Q: What is the starting design, and how does it sit on its target?
The target, a tRNA methyltransferase from Bacillales or possibly one domain of it: MKIFENIINHKVSTITTEELLKYAKQFQISINQTQAKQIANYLRGKQVNIFQDSERSKIIKEIAKIAGPDTAREVNKLFMQFTK
The 93-residue starting minibinder: DEEEETILEQFEEVAEVVEKVEDNPEDASYEYLRMIAIVLDFLADDLERRIAANLNDDEDDEDVAELRRIIRMLKRQLRRIYYILDHHRHHHQ

A: All structures and outcomes here come from computation, not from experiment. The binder leans mainly on its second helix, where Tyr32, Met35, Ile36, Ile38, Val39, Phe42 and Leu43 cover a hydrophobic patch including the target's Phe4, Ile7, Ile8, Phe27 and Phe82. Further along, Asp45, Asp46 and Arg49 form salt bridges with the target's Lys22, Lys11 and Glu19, respectively. The first helix reaches the target's Ile3, Ile7 and His10.

Q: What happens in the first trial, E3Q/Q10T?

A: The pair is predicted to diminish binding sharply. On the binder's first helix, Gln3 loses the hydrogen bond and packing that Glu3 has with the target's His10, while Thr10 still lies against the target's Ile3 and Ile7. Elsewhere the binder's Asp46 loses its salt bridge and Asp41 gains one, so no single contact clearly accounts for the drop.

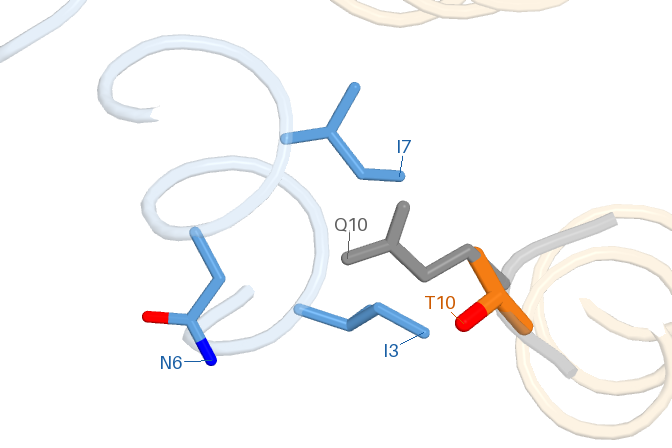
Q10T beside the target's Ile3, Asn6 and Ile7, with the old side chain gray, the new one orange and target residues blue. Dashes in these pictures mark polar contacts in a single prediction; the text goes by what most predictions agree on, which may be fewer bonds.

Q: What about M35A/D45Q, on the second helix?

A: The modelled interaction gets much weaker, with no reliable placement of the binder. Alanine cannot match Met35's reach to the target's Phe4, Ile8 and Phe82, and glutamine lacks the charge that pairs Asp45 with the target's Lys22. Either loss could matter.

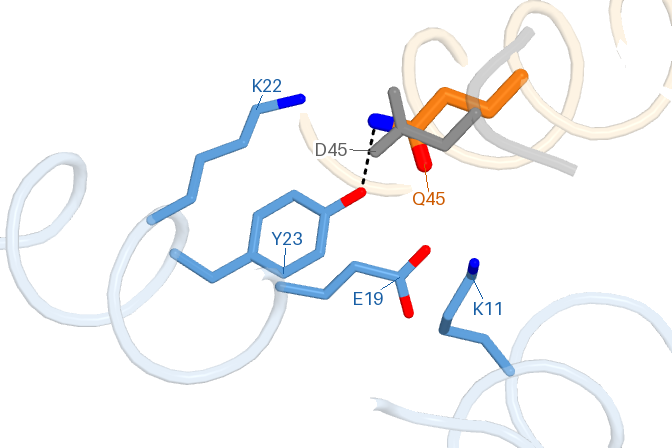
D45Q with the target's Lys11, Glu19, Lys22 and Tyr23.

Q: How does Y32V/F42M/R49Q fare?

A: Predicted binding falls steeply, and the pose becomes uncertain. The swaps remove the Tyr32 ring from the target's Met1 and Phe4, the Phe42 ring from its Ile7, Ile8, Lys11 and Tyr23, and the Arg49 charge from its Glu19. Their effects cannot be separated.

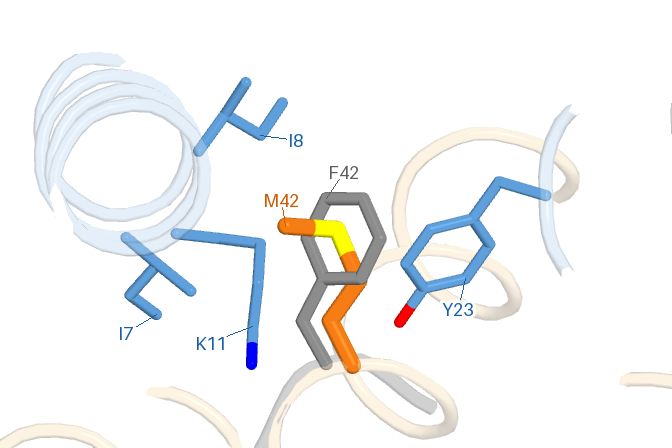
F42M among the target's Ile7, Ile8, Lys11 and Tyr23.

Q: And E13Q/I36M/F42V?

A: This trial also weakens the modelled interaction greatly, leaving no dependable arrangement. The binder's Glu13 and Ile36 normally rest on the target's Ile3 and Phe4. Valine probably fills too little of the space Phe42 occupies, though the other swaps may contribute.

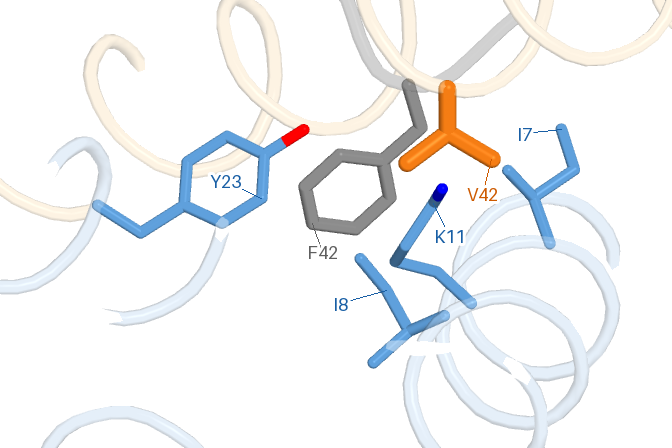
F42V facing the target's Ile7, Ile8, Lys11 and Tyr23.

Q: What comes of Q10Y/I38F/D41E?

A: Binding is predicted to diminish severely, and the binder finds no convincing position. Rings replace Gln10, which lies on the target's Ile3 and Ile7, and Ile38, which lies on its Phe27 and Phe82, so crowding is plausible. The third swap lengthens Asp41, which only grazes the target's Tyr23 and Gln26.

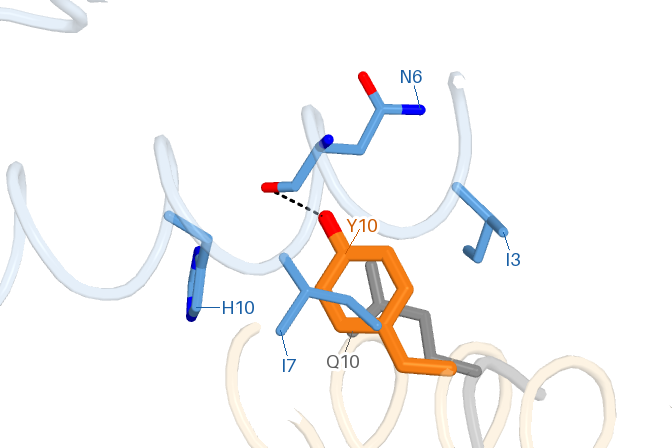
Q10Y near the target's Ile3, Asn6, Ile7 and His10.

Q: What does I7L/M35K do?

A: The modelled interaction gets stronger, and this becomes the working design. Like methionine, the binder's Lys35 has a long carbon chain that rests on the target's Phe4, but its amine adds a hydrogen bond to the backbone of the target's Lys84. The binder's Leu7 just brushes the target's His10, where isoleucine has no lasting contact. The lysine looks the likelier contributor, though it is not tested alone.

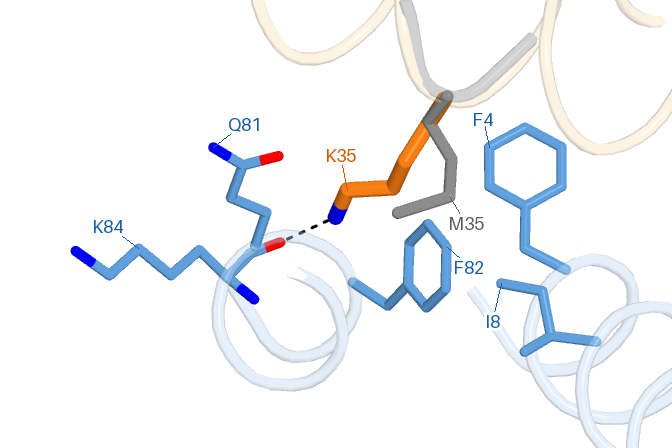
M35K with the target's Phe4, Ile8, Gln81, Phe82 and Lys84.

Q: On that background, what about E31L/V39G?

A: A large loss of binding is predicted. The binder's Leu31 gains packing against the target's Gln81, but Gly39 scarcely reaches the target's Phe4, Ile7 and Ile8, all of which valine covers. Glycine probably leaves a cavity and may loosen the helix. The first helix also loses contacts with the target's His10 and Ile7.

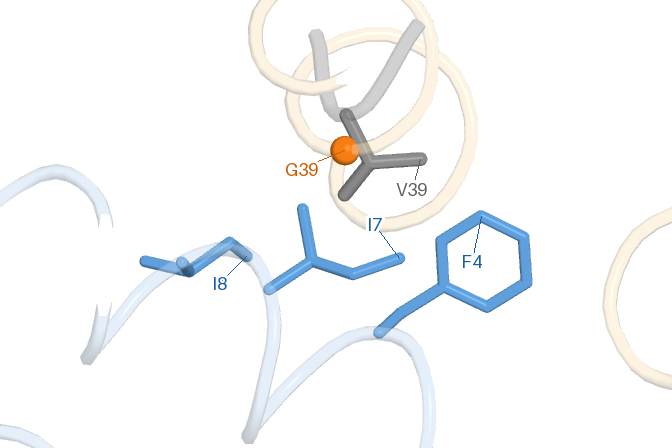
V39G opposite the target's Phe4, Ile7 and Ile8.

Q: How does K35A/V39A compare?

A: The modelled interaction is far weaker than the working design's. The binder's Ala35 gives up the hydrogen bond to the target's Lys84 and hardly meets its Phe4. Ala39 keeps the target's Phe4 and Ile7 but loses Ile8. Alanine suits helices, so missing contacts seem a better explanation than a loosened helix.

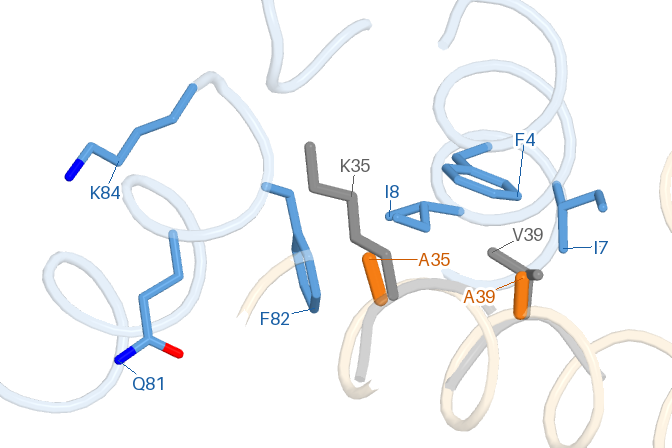
V39A and K35A with the target's Phe4, Ile7, Ile8, Gln81, Phe82 and Lys84.

Q: What is the result of E31L/I38L/D41E?

A: These swaps are predicted to boost binding, and all three join the working design. The binder's Leu31 packs against the target's Gln81, Leu38 keeps contact with its Phe27 and Phe82, and the longer Glu41 reaches its Gln26 for a hydrogen bond. The gain comes even though the binder's Glu3 loses its hydrogen bond to the target's His10. E31L and D41E each appear in an earlier setback, which suggests their companions are the trouble there.

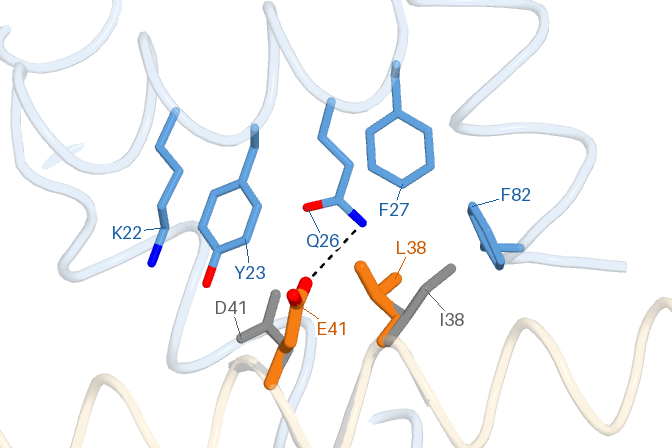
I38L and D41E with the target's Lys22, Tyr23, Gln26, Phe27 and Phe82.

Q: What follows from L31I/I36F?

A: The modelled interaction weakens drastically, and the binder's placement is unreliable. Isoleucine branches closer to the backbone than Leu31 and may meet the target's Gln81 less well. Phenylalanine may be too bulky where Ile36 touches the target's Phe4.

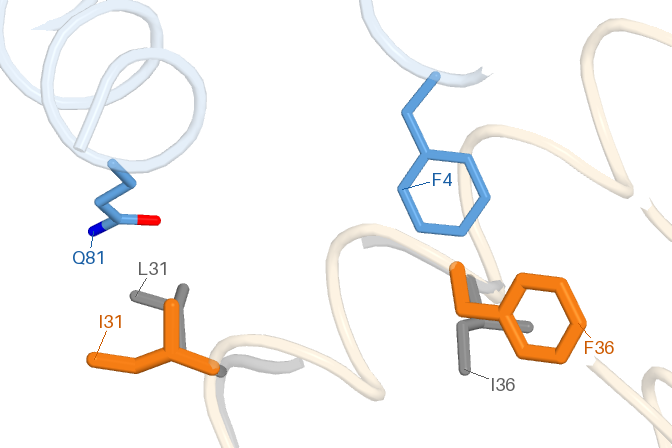
I36F and L31I with the target's Phe4 and Gln81.

Q: And E3M/Y82F, on the first and third helices?

A: They are predicted to diminish binding. The binder's Glu3 and Tyr82 only skim the target's His10 and Gln26, respectively, and their less polar replacements make no stable contact. The binder's Leu31 also slips off the target's Gln81. These small changes explain the result only loosely.

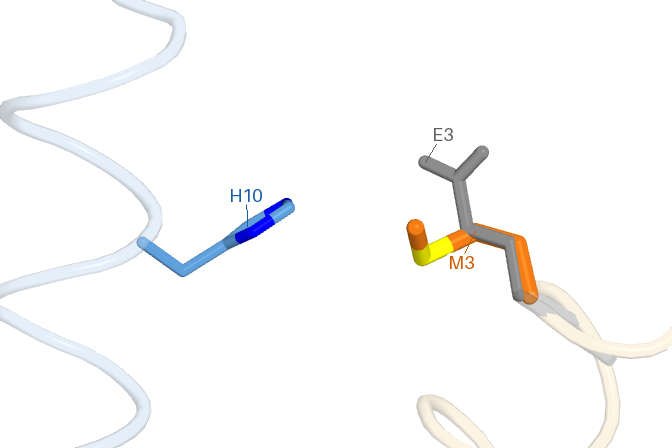
E3M near the target's His10.

Q: How does Y32M/F42L turn out?

A: The modelled interaction gets weaker. The binder's Met32 keeps the target's Phe4 and adds Met1, but Leu42 loses the target's Ile7 while retaining Ile8, Lys11 and Tyr23. The contact between the binder's Leu31 and the target's Gln81 goes too. Leucine may fill this site less completely than a ring.

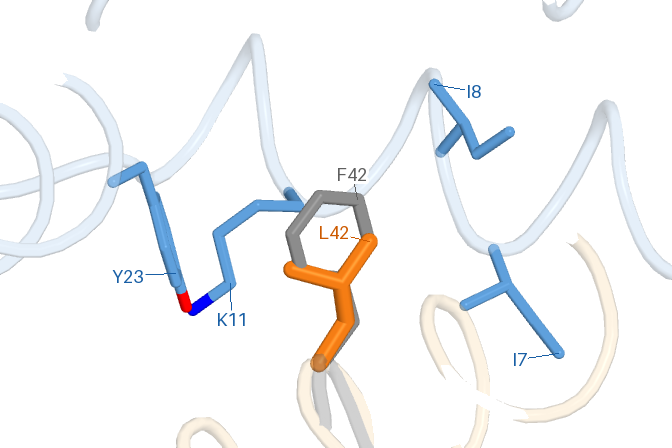
F42L among the target's Ile7, Ile8, Lys11 and Tyr23.

Q: What about Q10E/Y32R?

A: Predicted binding drops heavily, with no trustworthy pose. Both swaps bring charge to hydrophobic surface, where Gln10 meets the target's Ile3 and Ile7 and Tyr32 meets its Phe4. Burying unpaired charges is costly, which may be the reason.

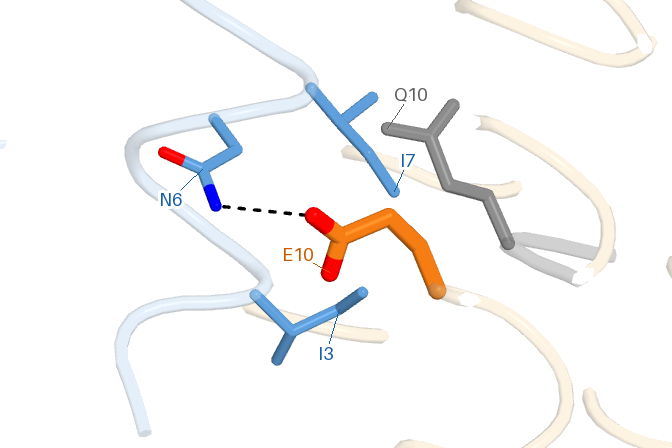
Q10E beside the target's Ile3, Asn6 and Ile7.

Q: What does L38A/E41S give?

A: It gives a much weaker modelled interaction and an unsettled pose. Alanine is probably too short to replace Leu38 against the target's Phe27 and Phe82, and serine too short to keep Glu41's hydrogen bond to the target's Gln26.

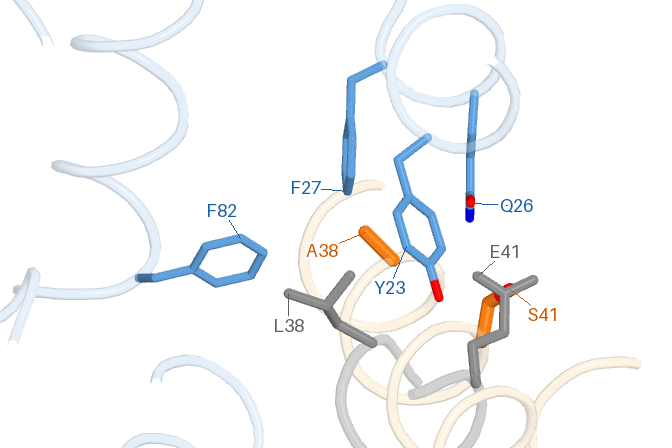
L38A and E41S with the target's Tyr23, Gln26, Phe27 and Phe82.

Q: What happens with Y32A/V39I?

A: Binding is predicted to diminish greatly. The binder's Ile39 touches the target's Phe4, Ile7 and Ile8 just as valine does, but Ala32 and Lys35 both lose contact with that Phe4. Uncovering this ring is a likely cause, although the larger isoleucine could also shift the fit.

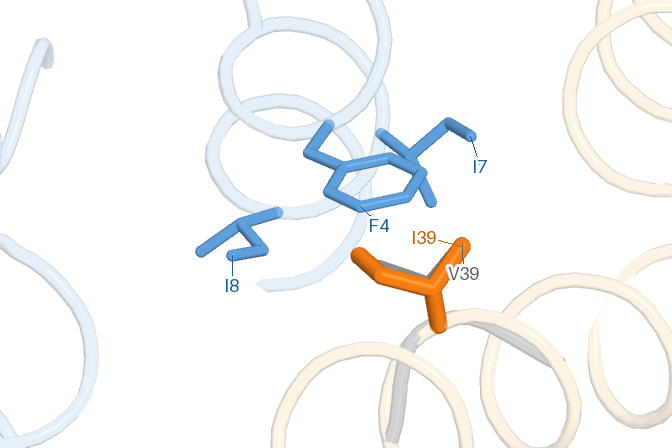
V39I against the target's Phe4, Ile7 and Ile8.

Q: And R34Q/E41Q?

A: The modelled interaction gets stronger, so both swaps enter the working design. The binder's Gln34 keeps arginine's hydrogen bond to the target's Gln81. Gln41 keeps the one to the target's Gln26 and adds packing on its Tyr23. Neutral amides may serve these uncharged partners at a lower cost of shedding water.

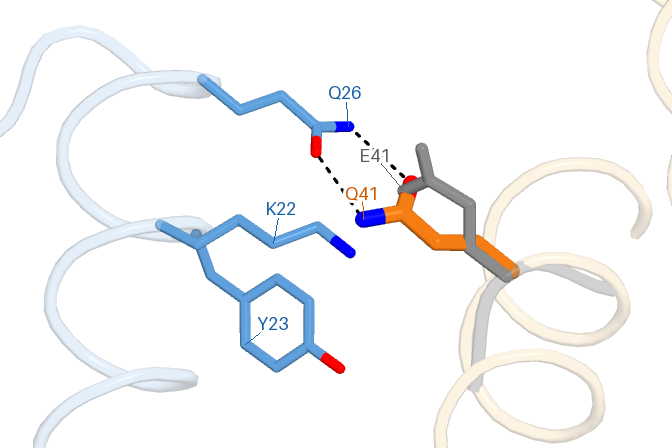
E41Q with the target's Lys22, Tyr23 and Gln26.

Q: Which design is best overall?

A: The one carrying I7L/E31L/R34Q/M35K/I38L/D41Q. It has a confidently modelled interface and is predicted to bind far better than the start.
Its sequence: DEEEETLLEQFEEVAEVVEKVEDNPEDASYLYLQKIALVLQFLADDLERRIAANLNDDEDDEDVAELRRIIRMLKRQLRRIYYILDHHRHHHQ

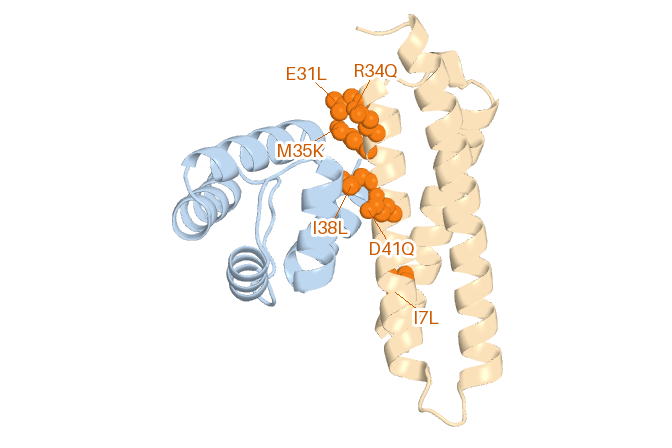
The final complex, with the target pale blue, the binder pale orange and side chains that differ from the start as orange spheres.

Q: What does this target want from a binder?

A: The predictions favor a helix that covers its hydrophobic patch closely. On the binder, that means Tyr32 and Ile36 over the target's Phe4, Val39 against its Phe4, Ile7 and Ile8, Leu38 against its Phe27 and Phe82, Leu43 on its Ile7, and an aromatic ring at position 42 between its Ile7 and Tyr23. Uncharged Gln10 adds cover from the first helix.

At the rim, they favor side chains long enough to reach a partner: Lys35 for the backbone of the target's Lys84, Leu31 and Gln34 for its Gln81, and Gln41 for its Tyr23 and Gln26. The binder's Asp45, Asp46 and Arg49 retain their salt bridges to the target's Lys22, Lys11 and Glu19.

Every trial combines swaps, so individual preferences remain inferences. Still, the predictions argue against shrinking binder positions 32, 35, 38, 39 or 42, adding rings at 10, 36 or 38, and placing charge at 10 or 32.